# Reshaping a nanobody against a Rhodococcus DUF3263 protein

The target, a DUF3263 domain-containing protein from an unclassified Rhodococcus: MNDQEQRMIEYASQWMSYGGGDDEILAEFGLTPEQFYRRLLHLVSTPRVGGPNAKARGQLGRFSSKKVAAYATLRTAPIRR

The starting nanobody: QVQLQESGGGLVQAGGSLRLSCAASGSNIKLVRMGWYRQAPGKEREQVAGIINNIYAYYADSVKGRFTISRDNDTVYLQMNSLKPEDTAVYYCAAAPPGRRVRRDEYDYWGQGTQVTVSS

Structure prediction before any mutation:
């Protein structure tokens, strides 16, 4: 796992119980929240050396999947104004 | 006024095991990051292990496979197996609230330390 991948896991692990740290993701990682959670979901889908254990991967994966779905819904929602 | 109290240090023969405990009290905010550091005589303090919430644990390369960090609320543990003389050090507990930058070496609160001595 590279440094950015470790930073993403650590960040999500810190903020998950607060609903995520989504407002700061662009400043911290240069990613939109949807991009961040898609990469995080991929990252935790398999075991990696130096990475989270199976329980943690499950927690982070479920959280990331919900976030991806939520942001995908917002991106495709009709704009009314 | 967070206070960290370590316990479980002592003298053990090489190949033996110890379990360190650190209880945090007095915090008005969640201590999201907790960890263990050690300092041997004449060396710089180094991180041994860290845990973020009860989700992600990480270790120094020198202790991987031998040490396990775990947590129950505001109490953090370090199970140390297959101890070596080079593990001899003062072990410090550390804790911090969540932060924008995740810095493994940036902790707000520190215990006074507990001595671990591994004899050959």
């Amino acid at each position: 796992m590279n440094d950015q991948e470790q930073r993403m896991i650590e960040y999500a692990s810190q903020w998950m119980s607060y609903g995520g740290g989504d407002d700061e993701i662009l400043a911290e990682f240069g990613l939109t929240p949807e991009q961040f959670y898609r990469r995080l979901l991929h990252l935790v889908s398999t075991p990696r050396v130096g990475g989270p254990n199976a329980k943690a991967r499950g927690q982070l994966g479920r959280f990331s999947s919900k976030k991806v779905a939520a942001y995908a819904t917002l991106r495709t929602a009709p704009i009314r104004r | 006024q967070v206070q960290l109290q370590e316990s479980g240090g002592g003298l053990v023969q090489a190949g033996g095991s110890l379990r360190l405990s650190c209880a945090a009290s007095g915090s008005n905010i969640k201590l999201v990051r907790m960890g263990w550091y050690r300092q041997a005589p004449g060396k710089e303090r180094e991180q041994v292990a860290g845990i973020i919430n009860n989700i992600y644990a990480y270790y120094a390369d020198s202790v991987k496979g031998r040490f396990t960090i775990s947590r129950d609320n505001d109490t953090v543990y370090l199970q140390m197996n297959s101890l070596k003389p080079e593990d001899t050090a003062v072990y410090y507990c550390a804790a911090a609230p969540p932060g924008r930058r995740v810095r493994r070496d940036e902790y707000d609160y520190w215990g006074q330390g507990t001595q671990v001595t591994v004899s050959s």

The site is mostly helical. The nanobody's CDR1 and CDR2 loops gather around the target's Glu10, Ser13 and Gln14, while CDR3 reaches its Trp15 and Glu24. Residues are numbered sequentially along each chain, not by an antibody scheme.

All structures and binding outcomes here are predicted rather than measured. Each variant is compared with the parent sequence, the best design so far, and every substitution is in the binder.

1. Problem: What do isoleucine 55 to leucine and glycine 99 to serine do? Solution: The variant is predicted to bind much more tightly and becomes the parent sequence. Leu55 trades the target's Met16 for Gln59 while keeping Ser13, Ala56 and Leu60. Ser99 retains the backbone hydrogen bonds to target Gln14 and Trp15, and the binder's Arg100 now packs against Trp15 and Glu24. Serine may steady the loop, though either substitution could be responsible.

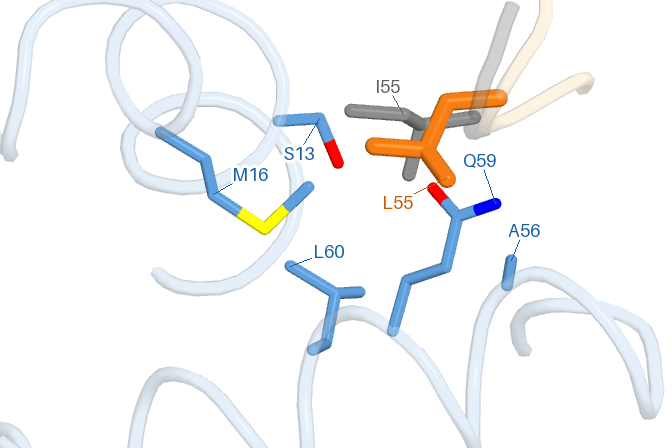
Isoleucine 55 to leucine near target Met16, Gln59 and Leu60, with the old side chain gray, the new one orange and target residues blue. These views use one predicted model apiece and draw its polar contacts as dashes; the text counts only contacts that most of the models share.

2. Problem: How about isoleucine 52 to valine with proline 98 to leucine? Solution: This is a predicted loss. Leu98 extends from the target's Trp15 to Gln14 and Tyr18, but the shorter Val52 leaves target Glu10, and the binder's Arg33 drops its hydrogen bond to Gln14.

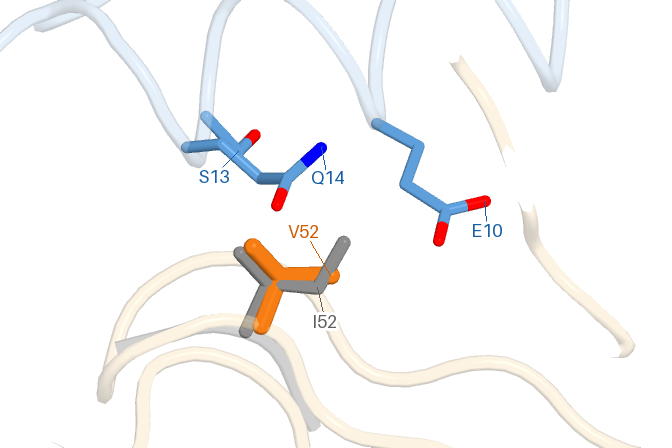
Isoleucine 52 to valine beside target Glu10, Ser13 and Gln14.

3. Problem: What follows from leucine 55 to arginine and tyrosine 56 to threonine? Solution: Binding is predicted to be much weaker, with no reliable placement of the binder. Arginine brings charge to the hydrophobic patch at target Ala56 and Leu60, while threonine removes the ring that lay against target Ile9 and Pro52. Either could be costly.

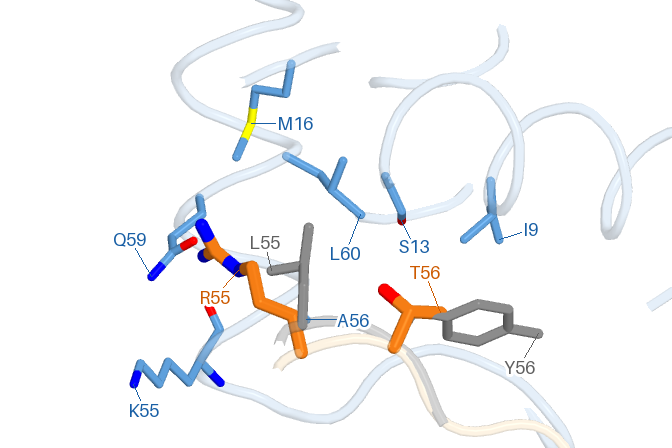
Tyrosine 56 to threonine and leucine 55 to arginine, laid onto the parent's pose near target Ile9, Ala56 and Leu60.

4. Problem: What about leucine 55 to isoleucine, tyrosine 56 to phenylalanine and valine 102 to leucine? Solution: The trio is predicted to impair binding. Ile55 swaps target Gln59 for Met16. Phe56 adds target Gln6 but lacks the hydroxyl that bonded to Gly50's backbone. Leu102 gains target Glu10 while giving up Arg7, Phe29 and a backbone hydrogen bond to Glu28.

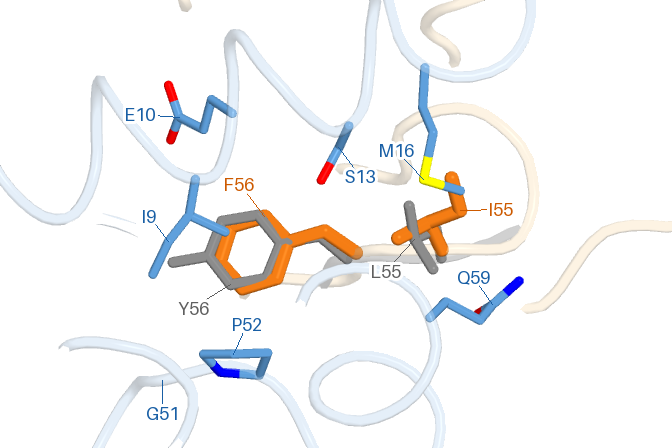
Tyrosine 56 to phenylalanine and leucine 55 to isoleucine near target Ile9, Met16 and Pro52.

5. Problem: How do isoleucine 52 to valine and leucine 55 to isoleucine fare together? Solution: They are predicted to be harmful. Val52 keeps its neighbors, but Ile55 exchanges target Ala56 and Gln59 for Met16. The binder's Arg33 also leaves target Gln14, so modest changes may be unsettling the adjacent loop.

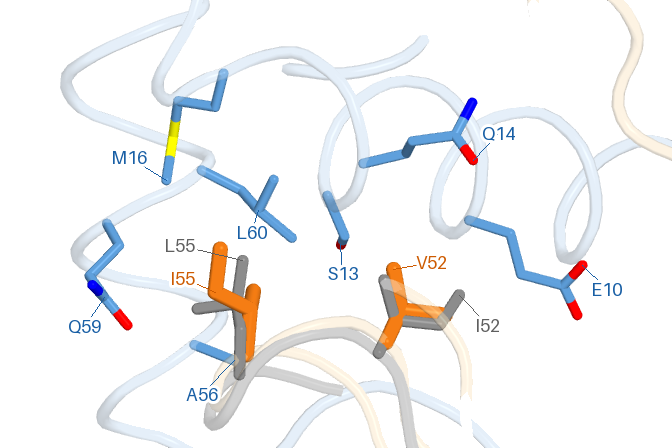
Leucine 55 to isoleucine and isoleucine 52 to valine near target Gln14, Met16 and Ala56.

6. Problem: What happens with isoleucine 52 to histidine, tyrosine 56 to threonine and arginine 104 to lysine? Solution: The predicted loss is large, and the binder's position becomes uncertain. Thr56 again removes the aromatic ring. Histidine puts a polar ring against the target's helix, and lysine may pair differently with its Glu10, so the blame cannot be assigned.

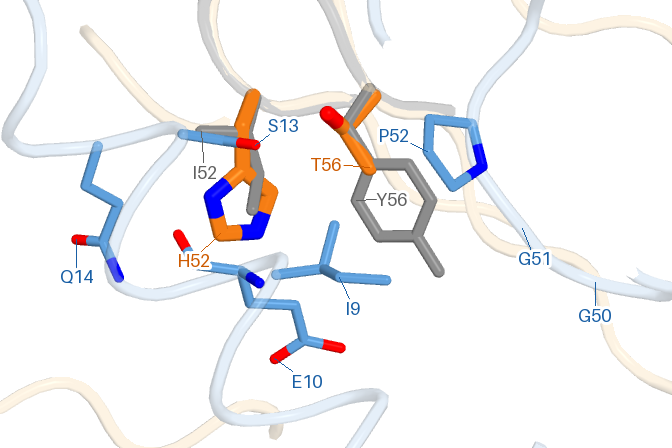
Tyrosine 56 to threonine and isoleucine 52 to histidine, overlaid on the parent's pose near target Glu10, Gln14 and Pro52.

7. Problem: What is the effect of arginine 33 to serine and leucine 55 to phenylalanine? Solution: The variant is predicted to bind more weakly. Phe55 adds the target's Met16 and Lys55, but Ser33 is too short to hold target Gln14, and the binder's Tyr56 loses target Gly50 and Gly51. The larger ring may shift CDR2.

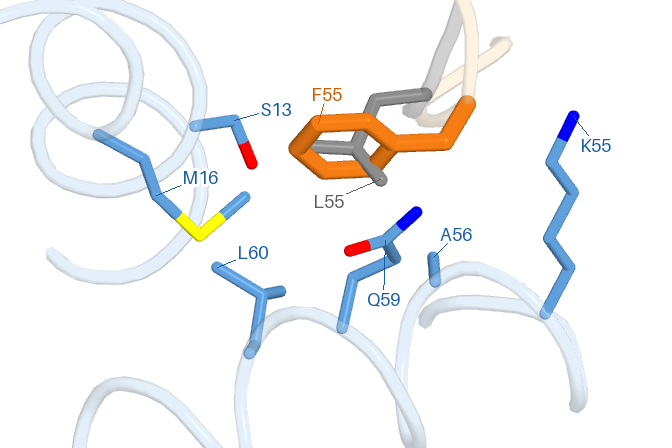
Leucine 55 to phenylalanine among target Met16, Lys55, Ala56 and Leu60.

8. Problem: What comes of leucine 31 to isoleucine, leucine 55 to valine, alanine 96 to glycine and proline 98 to leucine? Solution: Together they are predicted to impair binding. Positions 31 and 96 make no lasting target contact before or after. Leu98 again adds target Gln14 and Tyr18, but the smaller Val55 loses target Ala56 and Gln59 while gaining Met16.

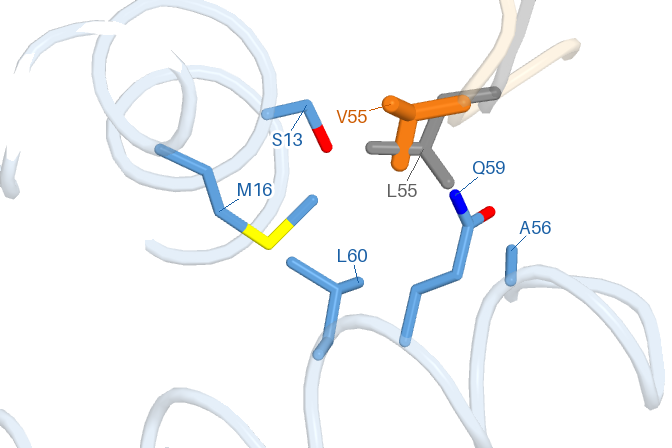
Leucine 55 to valine near target Met16, Ala56 and Gln59.

9. Problem: How about isoleucine 52 to tyrosine, leucine 55 to serine, proline 98 to phenylalanine and arginine 100 to tyrosine? Solution: Much weaker binding is predicted, without a dependable model of the complex. Tyr100 cannot keep the salt bridge to target Glu24, Ser55 offers little hydrophobic surface, and the rings at 52 and 98 may crowd the target's helix.

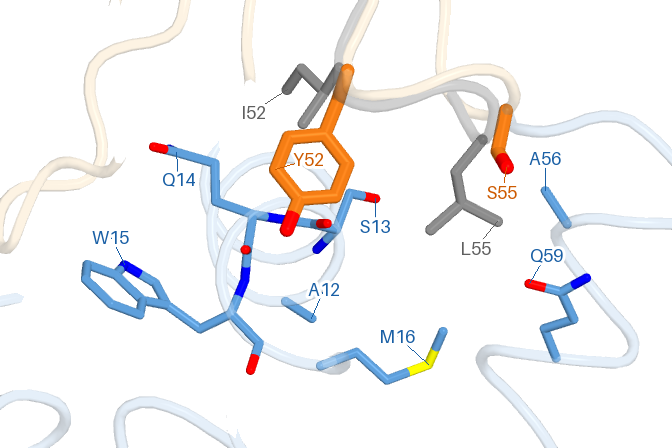
Isoleucine 52 to tyrosine and leucine 55 to serine, placed on the parent's pose near target Ser13, Gln14 and Ala56.

10. Problem: What about isoleucine 52 to leucine, proline 98 to glycine, serine 99 to asparagine and arginine 104 to lysine? Solution: These are predicted to be very harmful, and no trustworthy pose emerges. Glycine removes the side chain that met target Trp15 and may loosen CDR3, but there are no new contacts from which to judge.

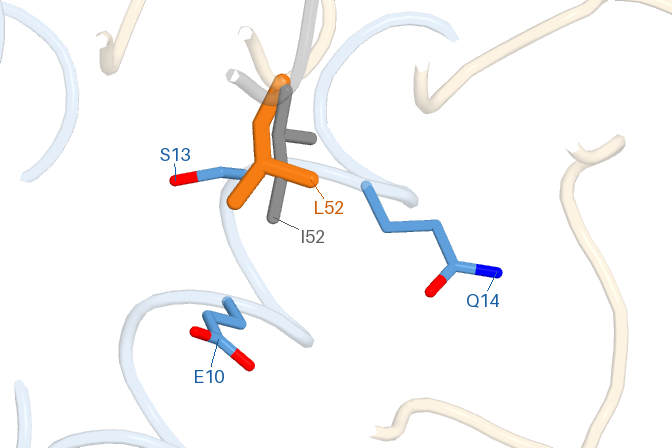
Isoleucine 52 to leucine beside target Glu10, Ser13 and Gln14.

11. Problem: What do lysine 30 to arginine and leucine 55 to isoleucine do? Solution: The result is a predicted loss. Position 30 only grazes the target with either side chain. Ile55 again trades target Ala56 and Gln59 for Met16, and the binder's Arg33 and Arg100 lose packing against target Gln14 and Glu24, respectively.

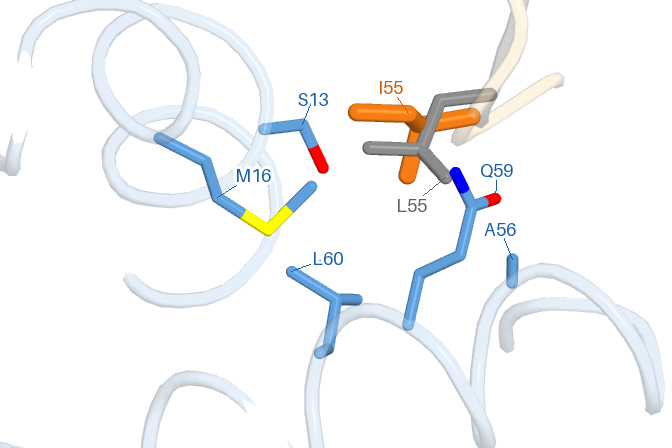
Leucine 55 to isoleucine near target Met16, Ala56 and Gln59.

12. Problem: How do serine 99 to histidine and valine 102 to asparagine fare? Solution: This pair is predicted to bind more weakly. His99 loses the backbone hydrogen bond to target Trp15. Asn102 keeps only target Tyr11, letting go of Arg7, Glu28 and Phe29. A polar amide probably suits this partly aromatic surface poorly.

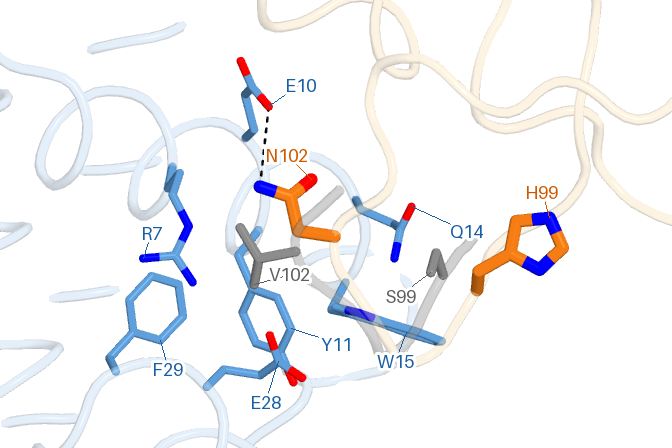
Valine 102 to asparagine and serine 99 to histidine near target Tyr11, Trp15 and Phe29.

13. Problem: What follows from leucine 55 to isoleucine, tyrosine 56 to phenylalanine, proline 98 to leucine and valine 102 to leucine? Solution: The set is predicted to improve binding and becomes the parent sequence. It differs from variant 4 only by Leu98, which packs against target Gln14, Trp15 and Tyr18. Leu102 now keeps target Arg7 and Glu28, and the binder's Arg104 adds a salt bridge to target Asp3, though Ser99 loses its backbone hydrogen bonds. Leu98 also appeared in variants 2 and 8, so its benefit seems to depend on context.

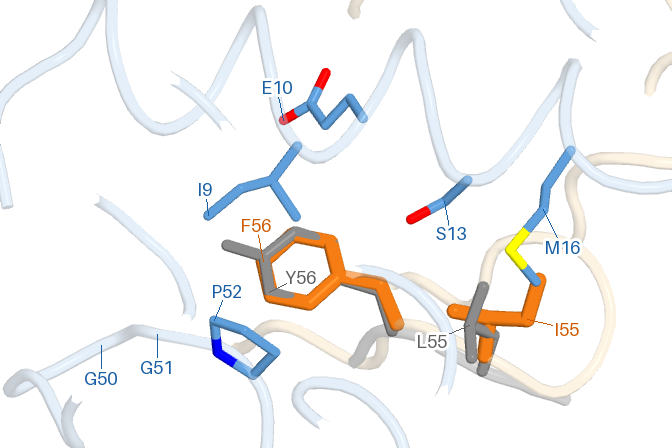
Tyrosine 56 to phenylalanine and leucine 55 to isoleucine near target Ile9, Met16 and Gly50.

14. Problem: What happens with isoleucine 52 to valine, asparagine 53 to serine and alanine 96 to serine? Solution: This is a predicted gain, carried forward as the parent sequence. Val52 keeps its contacts, Ser53 bonds to the backbone of target Ser13 but no longer Gln14, and Ser96 stays off the target. The binder's Arg33 forms a salt bridge with target Glu10, and Ser99 regains its bond to Gln14. Smaller side chains may let the loops settle closer, though none is tested alone.

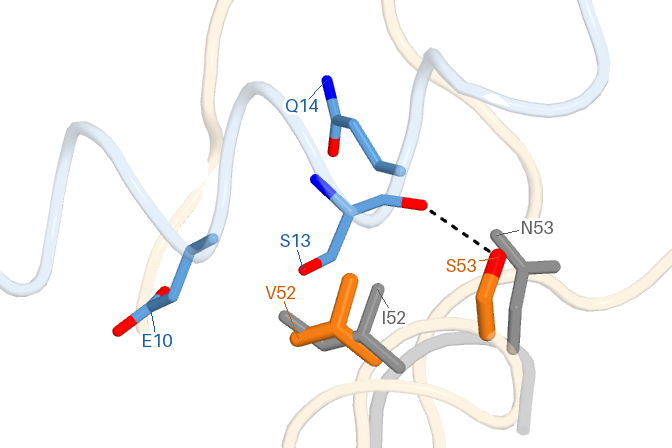
Isoleucine 52 to valine and asparagine 53 to serine beside target Glu10, Ser13 and Gln14.

15. Problem: What is the effect of serine 53 to asparagine and arginine 101 to proline? Solution: They are predicted to be harmful. Asn53 keeps the bond to target Ser13, but Pro101 gives up the salt bridge to target Glu28 and packing against Ala27. The binder's Arg33 also loses its bridge to target Glu10, so weaker charge pairing is a likely cause.

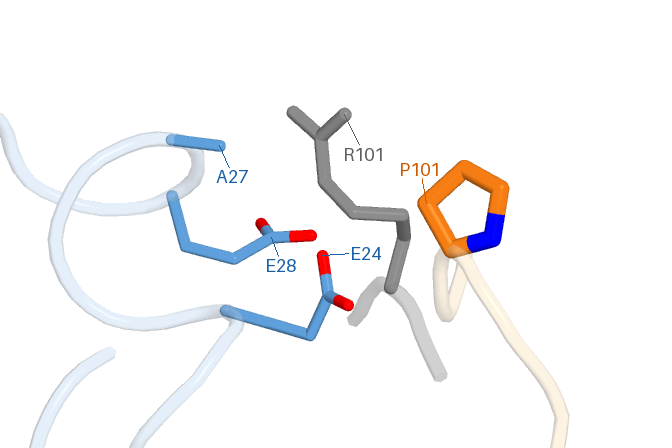
Arginine 101 to proline near target Glu24, Ala27 and Glu28.

16. Problem: What comes of phenylalanine 56 to leucine, leucine 102 to valine and arginine 104 to leucine? Solution: The variant is predicted to bind far more weakly. Leu104 forfeits the salt bridges to target Asp3 and Glu10, although it ends a like-charge encounter with Arg7. Leu56 gains target Ser13 but loses Gln6 and Gly51, and Val102 trades target Glu10 for Phe29. The missing charge and ring probably both matter.

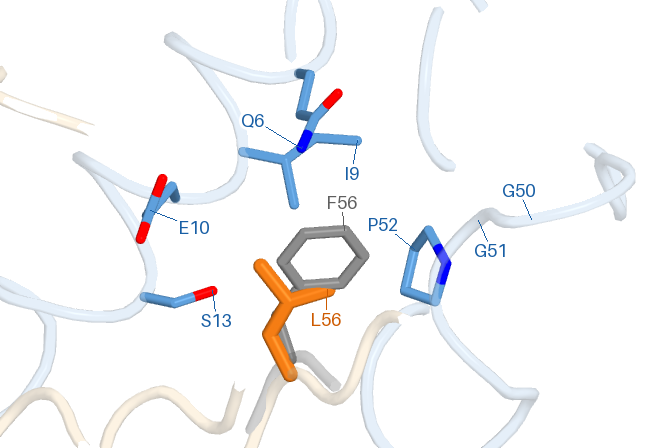
Phenylalanine 56 to leucine near target Gln6, Ile9, Gly51 and Pro52.

17. Problem: How about serine 53 to threonine, isoleucine 55 to valine, leucine 98 to arginine and arginine 101 to glycine? Solution: A large loss is predicted, with the binding geometry unresolved. Gly101 cannot pair with target Glu28, and Arg98 brings charge to where leucine met target Trp15 and Tyr18. The subtler CDR2 substitutions may also contribute.

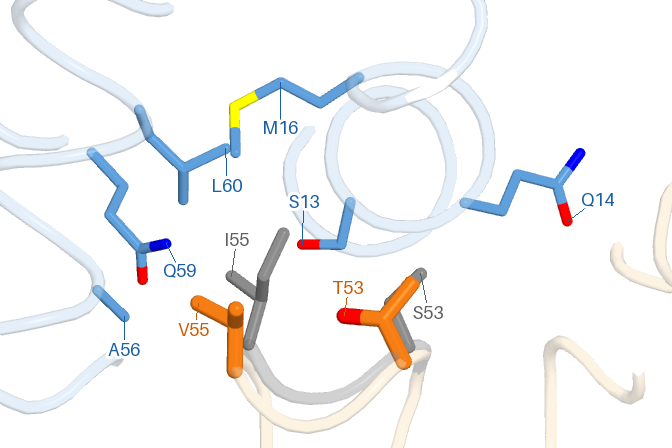
Isoleucine 55 to valine and serine 53 to threonine, laid onto the parent's pose near target Ser13, Met16 and Leu60.

The best design overall is variant 14: QVQLQESGGGLVQAGGSLRLSCAASGSNIKLVRMGWYRQAPGKEREQVAGIVSNIFAYYADSVKGRFTISRDNDTVYLQMNSLKPEDTAVYYCAASPLSRRLRRDEYDYWGQGTQVTVSS

It is predicted to bind much more tightly than the starting nanobody, with a confidently modelled interface. It carries Val52, Ser53, Phe56, Ser96, Leu98, Ser99 and Leu102, and position 55 is back to isoleucine.

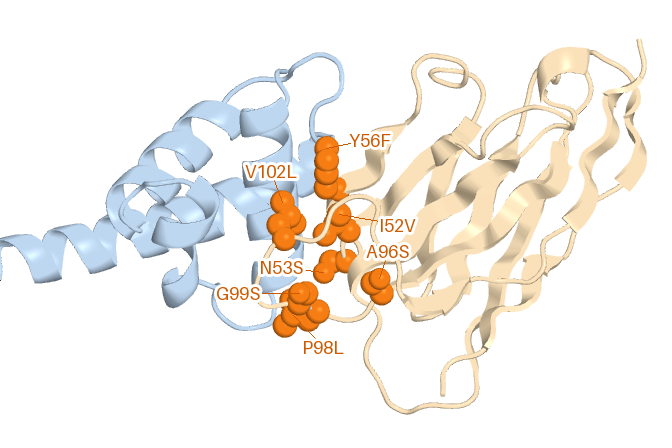
The final complex, with the target pale blue, the binder pale orange and side chains that differ from the start as orange spheres.

For this target, the predictions favor hydrophobic packing flanked by positive charge. In CDR2, that means a compact branched side chain at 52 against the target's central helix, isoleucine or leucine at 55 against its Leu60, and an aromatic ring at 56 against its Ile9 and Pro52. In CDR3, they favor leucine at 98 by target Trp15 and Tyr18, in the right company, and a hydrophobic side chain at 102 by target Tyr11. Serines at 53 and 99 suit the hydrogen-bonding positions, and arginines at 33, 100, 101 and 104 meet the target's Asp3, Glu10, Glu24 and Glu28.

They argue against removing those arginines or the ring at 56, putting rings at 52, or placing polar side chains at 55 and 102. Because the substitutions always come in groups, these preferences apply most safely in combination.